The target is a DUF1697 domain-containing protein from Flavobacterium: MKSYVALLRGINVSGQKLIKMETLRKVMEDFGFQNIKTYIQSGNILFDTTGNMTPETLEKQIHDLIEAHFGFDVSVVVTDREMLQWISVNNPYLKEKEIDLKKLYVTFLDSEPSKENIQTLLNANFEPDEIILKGRIIFMKYNNPAGNSKLNNKLIENKLKVTATARNWNTTLKLLALFEERVVS

The starting design is a 70-residue minibinder: NEKIKIMIELMAEEARPEYRQEFVNELYSGTLDKEKMLSYLPDDEDKLQFMRDNFKYYEKNKEEFIKVGQ

Folding the sequences together gives this model.
Amino acid sequence: MKSYVALLRGINVSGQKLIKMETLRKVMEDFGFQNIKTYIQSGNILFDTTGNMTPETLEKQIHDLIEAHFGFDVSVVVTDREMLQWISVNNPYLKEKEIDLKKLYVTFLDSEPSKENIQTLLNANFEPDEIILKGRIIFMKYNNPAGNSKLNNKLIENKLKVTATARNWNTTLKLLALFEERVVS
Amino acid sequence: NEKIKIMIELMAEEARPEYRQEFVNELYSGTLDKEKMLSYLPDDEDKLQFMRDNFKYYEKNKEEFIKVGQ
């Protein structure tokens, strides 16, 4: 058994792609995933599975079962405890004096973008908001309210040509804390 | 109709348990403003952000929520 978290993109927002977490847990349980726990209605799903699965395979499996059951095309990024632990201690914005943690977001990518595409994103104008890319992770600091920012998921995906989904810093740390509970029990 | 019921369930699940019934009643009656809505939530920025995003939809579609509550 290995534990993962699936991050769904763009569900339960503005009356679109409405998925009840109770139903989603049942659908995933019926598929064969185990110890399923969801956190908030944005679709953060902790689960266990057996065998040697890749994040890419799990992303496709979860995408396909959501489409089959709910009829929605929902992009999925899968990560694990090791990545969340790395994120928790490697956020470069945490080194800033008097950082307001409410401004911090993490974007999870389903693959590592090319250097060319990274440069294209960095050349886009999204001041005063800031990003730092490390592998498949974007650390973000919103100096404007995130809802008014040009630095949004659509821009990131259009420039990087990969699937992206963002979570605020508090959610990212909470998901790691939920993993800590699973390891003990 | 079913869409609105699902939205009410999703929003109610994020409210503090002791306020869920009052929160749902106010969604159905159309009496909920943004500040009161946020006061029903735990001190959790992720839940607050989820609610801010969906409160915009509620405000635009308030009559549909009231209709379902009848």

The site combines a target loop spanning Asn12 to Lys20, a second loop around Gln41, and a patch near Lys102 and Asn168. The binder's first helix lies against the two loops, while its fourth reaches from them to the patch. Every structure and change in binding described here is a model's plausible estimate, with nothing measured. All mutations are in the binder.

## Position 9

What does Glu9Leu do to the starting design?

Prediction: Affinity stays about level, so the design is unchanged. Glu9 forms a salt bridge with target Lys20, whereas leucine packs against it. Lysine has both a charged tip and a greasy stem, which may make either contact serviceable.

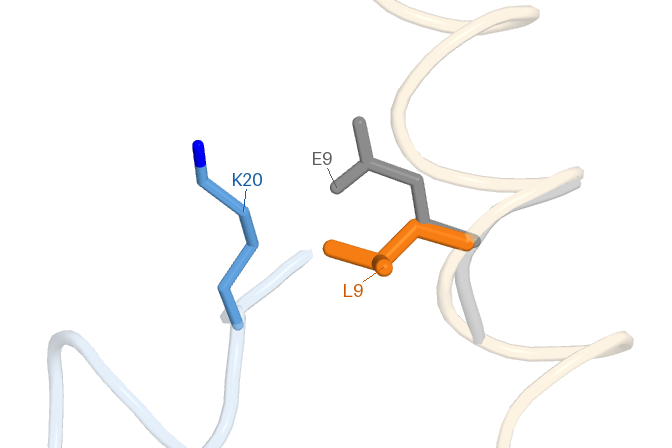
Glu9Leu beside target Lys20, with the old side chain gray, the new one orange and the target blue. In every panel, a dashed line is a polar contact in that particular model; the text goes by what most predictions agree on, which may be fewer bonds.

## Positions 6 and 10

How do Ile6Leu and Leu10Ile fare together?

Prediction: Affinity rises, making this the best design so far. Leu6 adds target Lys20 to the existing Leu18 contact. Ile10 still touches target Asn12 and Gln41 and, although a backbone hydrogen bond goes, gains Leu18, Ile19 and Lys20. Binder Phe50 also packs more widely, while Met7 loses its contacts and Glu14 a hydrogen bond. The rebranched side chains probably fit the loop better, but neither can be credited alone.

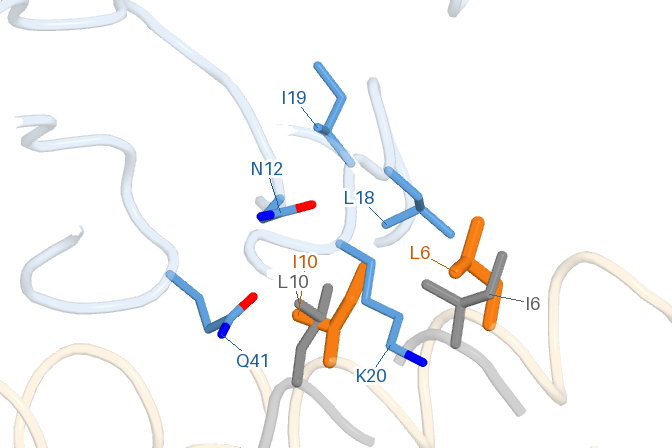
Ile6Leu and Leu10Ile among target Asn12, Leu18, Ile19, Lys20 and Gln41.

## Position 57

What follows from Tyr57Gln, on the fourth helix?

Prediction: Affinity falls, and tyrosine stays. Its ring covers target Ser14 and Gly15, while glutamine reaches only Ser14. Glycine leaves the backbone exposed, which plausibly suits a flat aromatic partner.

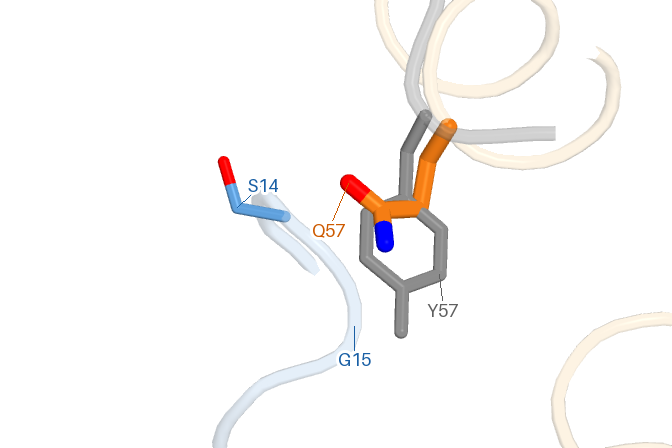
Tyr57Gln against target Ser14 and Gly15.

## Positions 46, 47 and 50

What happens with Asp46Gln, Lys47Ile and Phe50Thr?

Prediction: Affinity rises, and all three carry forward. Asp46 hydrogen-bonds to target Tyr39, Asn168 and Thr171; Gln46 instead packs on Arg167 and Asn168 and bonds to the latter's backbone. Ile47 only grazes target Ile40, and Thr50 gives up phenylalanine's broad packing. Binder Asp44 and Asn54 gain hydrogen bonds, but with so much lost, the contacts do not readily explain the improvement.

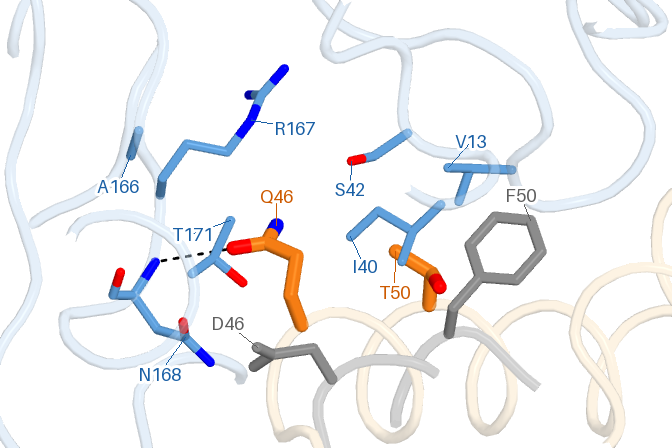
Asp46Gln and Phe50Thr near target Val13, Ile40, Arg167, Asn168 and Thr171.

## Positions 6 and 14

Where do Leu6Met and Glu14Thr lead?

Prediction: Affinity falls sharply, and both are dropped. Met6 keeps leucine's contacts with target Leu18 and Lys20. Threonine, however, loses Glu14's packing on target Gln41 and its hydrogen bond to that backbone. Shorter reach at 14 is the likelier cause, though it is not isolated.

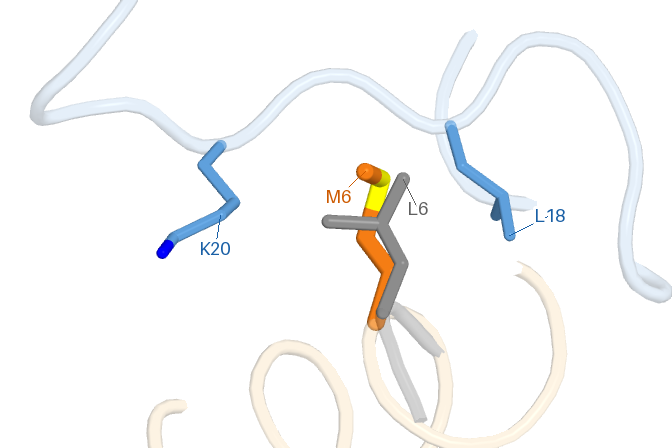
Leu6Met beside target Leu18 and Lys20.

## Positions 3 and 13

What comes of Lys3Ala with Glu13Tyr?

Prediction: The pair is set aside, as affinity falls. Lys3 packs on target Gly15 and Leu18 and hydrogen-bonds to the Gly15 backbone; alanine merely brushes Leu18. Tyr13 replaces a hydrogen bond to target Gln41 with packing. Either lost bond could matter.

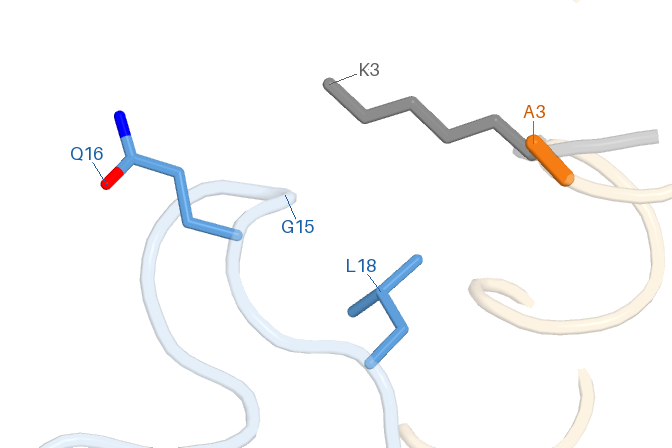
Lys3Ala near target Gly15, Gln16 and Leu18.

## Positions 6, 44 and 54

How does the binder respond to Leu6Asp, Asp44Gly and Asn54His?

Prediction: Affinity falls steeply, with no reliable bound arrangement, so none is kept. Aspartate puts charge where Leu6 packs on target Leu18 and Lys20. Glycine removes the side chain bonded to target Asn170, and histidine replaces an amide bonded to the backbone of target Asn12 and Ser14. Any of these could be responsible.

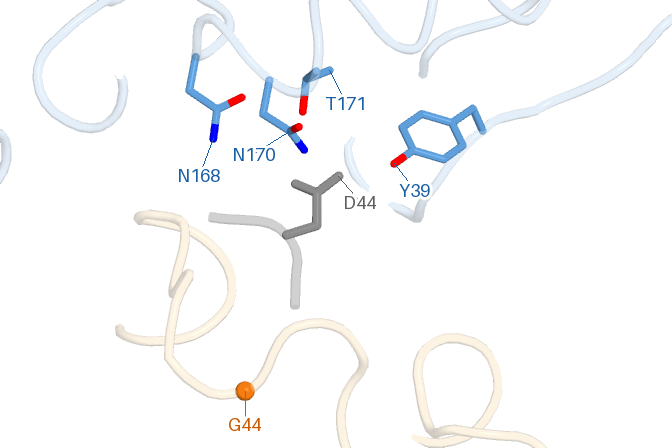
Asp44Gly, laid onto the earlier design's pose, near target Tyr39, Asn168, Asn170 and Thr171.

## Position 13

What does the charge reversal Glu13Lys do?

Prediction: Affinity holds roughly steady, and Glu13 remains. Lysine trades the hydrogen bond to target Gln41 for packing there and a salt bridge with target Glu22. That bond seems replaceable, which tentatively points to Lys3Ala as the costlier half of the earlier pair.

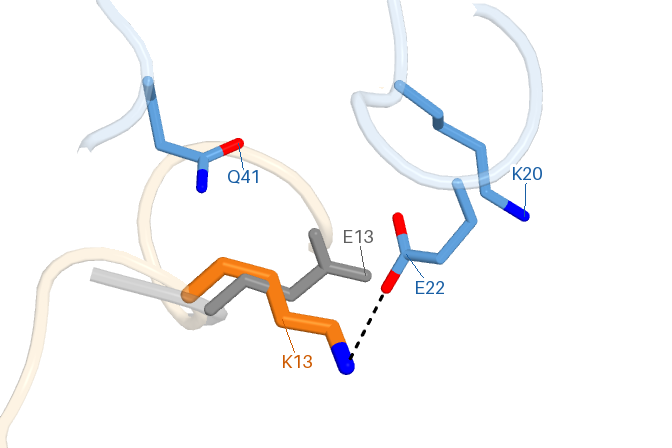
Glu13Lys among target Lys20, Glu22 and Gln41.

## Position 53

What is the effect of Asp53Phe?

Prediction: Affinity rises, giving a new best design so far. Aspartate hardly reaches target Val13 and Ser14, whereas phenylalanine packs on Val13. Binder Thr50 now packs there too, and Gln49 hydrogen-bonds to target Tyr105, though Lys3 and Asp44 each lose a contact. Covering a greasy valine with a nonpolar ring is the likely benefit.

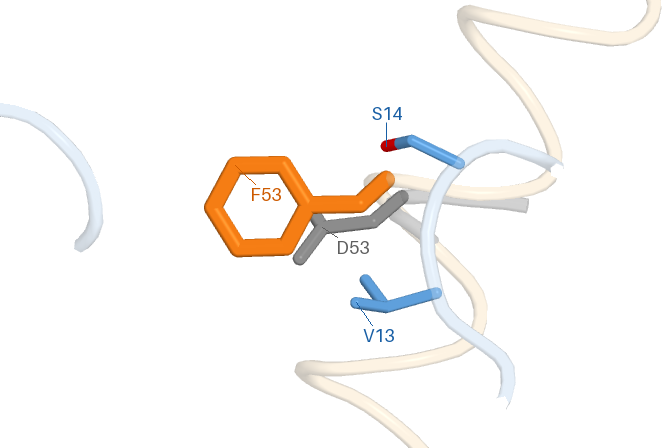
Asp53Phe beside target Val13 and Ser14.

## Positions 7 and 46

What if Met7Phe accompanies Gln46Asp?

Prediction: Affinity falls, so neither stays. Phe7 touches target Gly15 and Leu18, as methionine does. Asp46 keeps the bond to the target Asn168 backbone and adds one to Thr171, but leaves Ile40, while binder Thr50 slips off target Val13. Lost packing may outweigh the added polar contacts, with the blame unresolved.

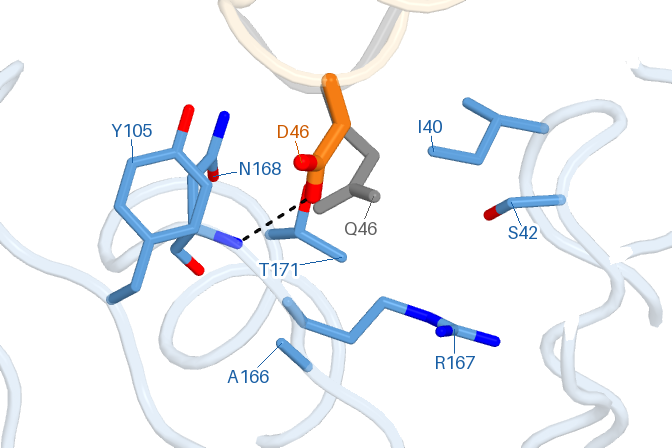
Gln46Asp near target Ile40, Arg167, Asn168 and Thr171.

## Positions 10, 45 and 46

How do Ile10Met, Glu45Ser and Gln46Tyr work out?

Prediction: There is a large fall in affinity and no trustworthy pose, so all are discarded. The variant alters Ile10's packing between the target loops, removes a charge near target Lys102, and puts a bulky ring where Gln46 meets target Ile40 and Arg167. Their effects cannot be separated.

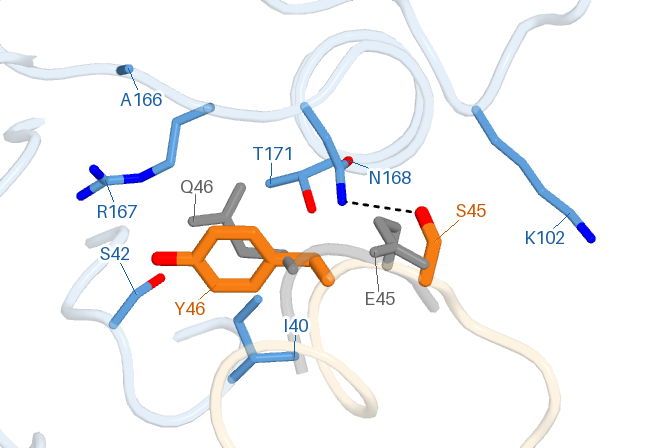
Gln46Tyr and Glu45Ser near target Ile40, Lys102, Arg167 and Asn168.

## Position 7

What does Met7Ser do alone?

Prediction: Affinity falls, and methionine is retained. Met7 rests on target Gly15 and Leu18, which serine scarcely reaches. A small polar side chain probably leaves this surface poorly covered.

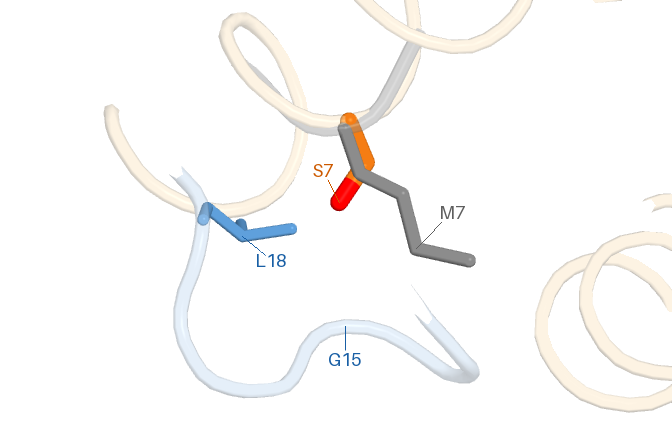
Met7Ser beside target Gly15 and Leu18.

## Position 45

And what about Glu45Met?

Prediction: Affinity falls a long way, so Glu45 stays. Glutamate only skims target Lys102, Tyr105 and Asn168, and methionine skims just Asn168. Such light contacts do not explain the drop. Attraction to Lys102, which can act without close packing, is one possibility.

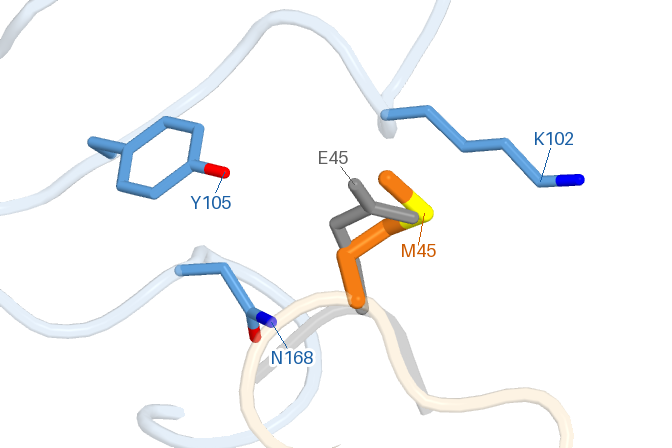
Glu45Met near target Lys102, Tyr105 and Asn168.

## Positions 14 and 45

What results from Glu14Val plus Glu45Lys?

Prediction: Both are rejected, since affinity falls heavily and the binder's placement becomes uncertain. Valine's side chain cannot make Glu14's hydrogen bond to the target Gln41 backbone, and Lys45 may repel target Lys102.

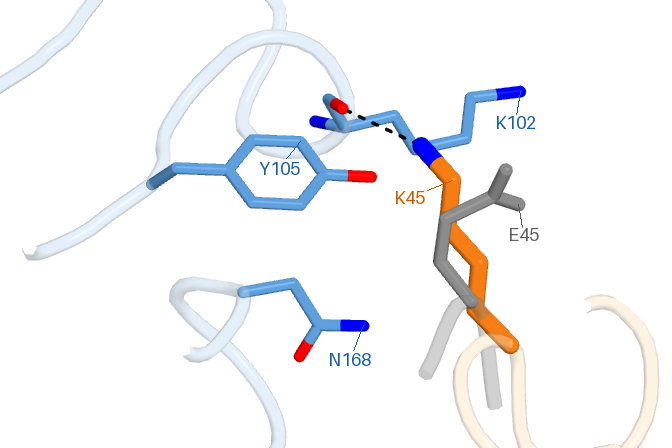
Glu45Lys near target Lys102, Tyr105 and Asn168.

## Positions 14 and 45 again

How do Glu14Arg and Glu45Ser compare with the best design so far?

Prediction: Affinity falls far below it, and neither is adopted. The binder shifts: Arg14 only grazes target Ile40 and Ser42, and Ser45 lands on Ala146. Binder Glu13 takes over the bond to the target Gln41 backbone, but Lys3, Glu9 and Ile10 lose contacts along the other loop. The two replaced glutamates may help hold the binder in register.

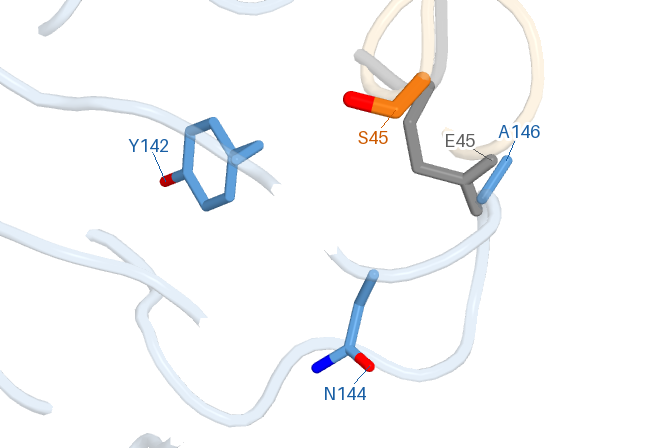
Glu45Ser near target Tyr142, Asn144 and Ala146, with the old binder laid onto the new pose.

## Positions 7, 14 and 46

What do Met7Gln, Glu14Ser and Gln46Asp produce?

Prediction: Affinity falls markedly, and none is carried forward. Gln7 keeps contact with target Leu18 and bonds to the Gly15 backbone. Asp46 bonds to target Asn168 and Thr171 but leaves Ile40 and Arg167. Ser14 loses Glu14's hold on target Ile40 and Gln41. Every variant replacing Glu14 fares much worse, although each also carries other mutations.

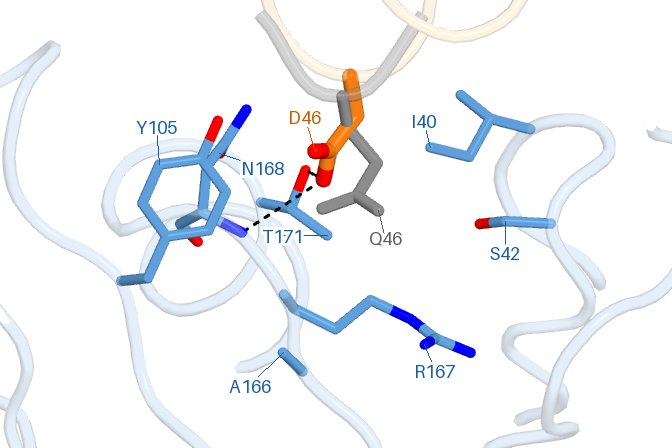
Gln46Asp near target Ile40, Arg167, Asn168 and Thr171.

## What the target favors

The best design overall combines Ile6Leu, Leu10Ile, Asp46Gln, Lys47Ile, Phe50Thr and Asp53Phe. Its interface is confidently modelled, and its predicted affinity is far above the starting design's.

Its sequence is: NEKIKLMIEIMAEEARPEYRQEFVNELYSGTLDKEKMLSYLPDDEQILQTMRFNFKYYEKNKEEFIKVGQ

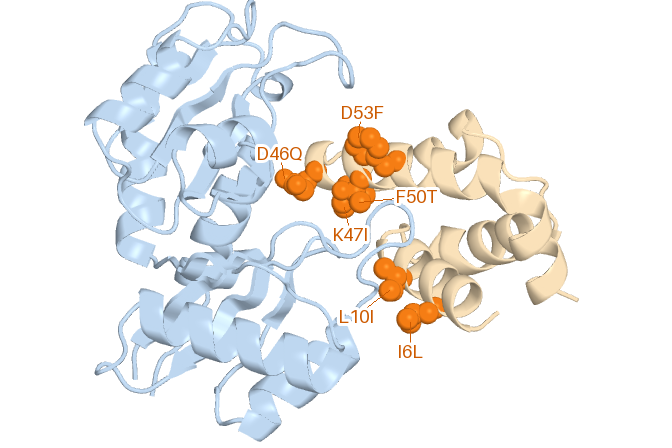
The final complex, with the target pale blue, the binder pale orange and side chains that differ from the start as orange spheres.

The predictions favor nonpolar cover for the target's Asn12 to Lys20 loop: binder Leu6, Met7 and Ile10 around Leu18, Phe53 on Val13, and Tyr57 over Ser14 and Gly15. Binder Lys3 and Asn54 add hydrogen bonds to that loop's backbone.

Elsewhere they favor glutamate at binder position 14, reaching the target Gln41 backbone, and at 45, near target Lys102. Glutamine at 46, bonded to the target Asn168 backbone, is supported only in combination, as are Ile47 and Thr50. Position 9 tolerates leucine and position 13 lysine. The predictions argue against a small polar residue at 7, losing the ring at 57 or removing the charge at 45, and, less directly, against shortening Lys3 or replacing Glu14.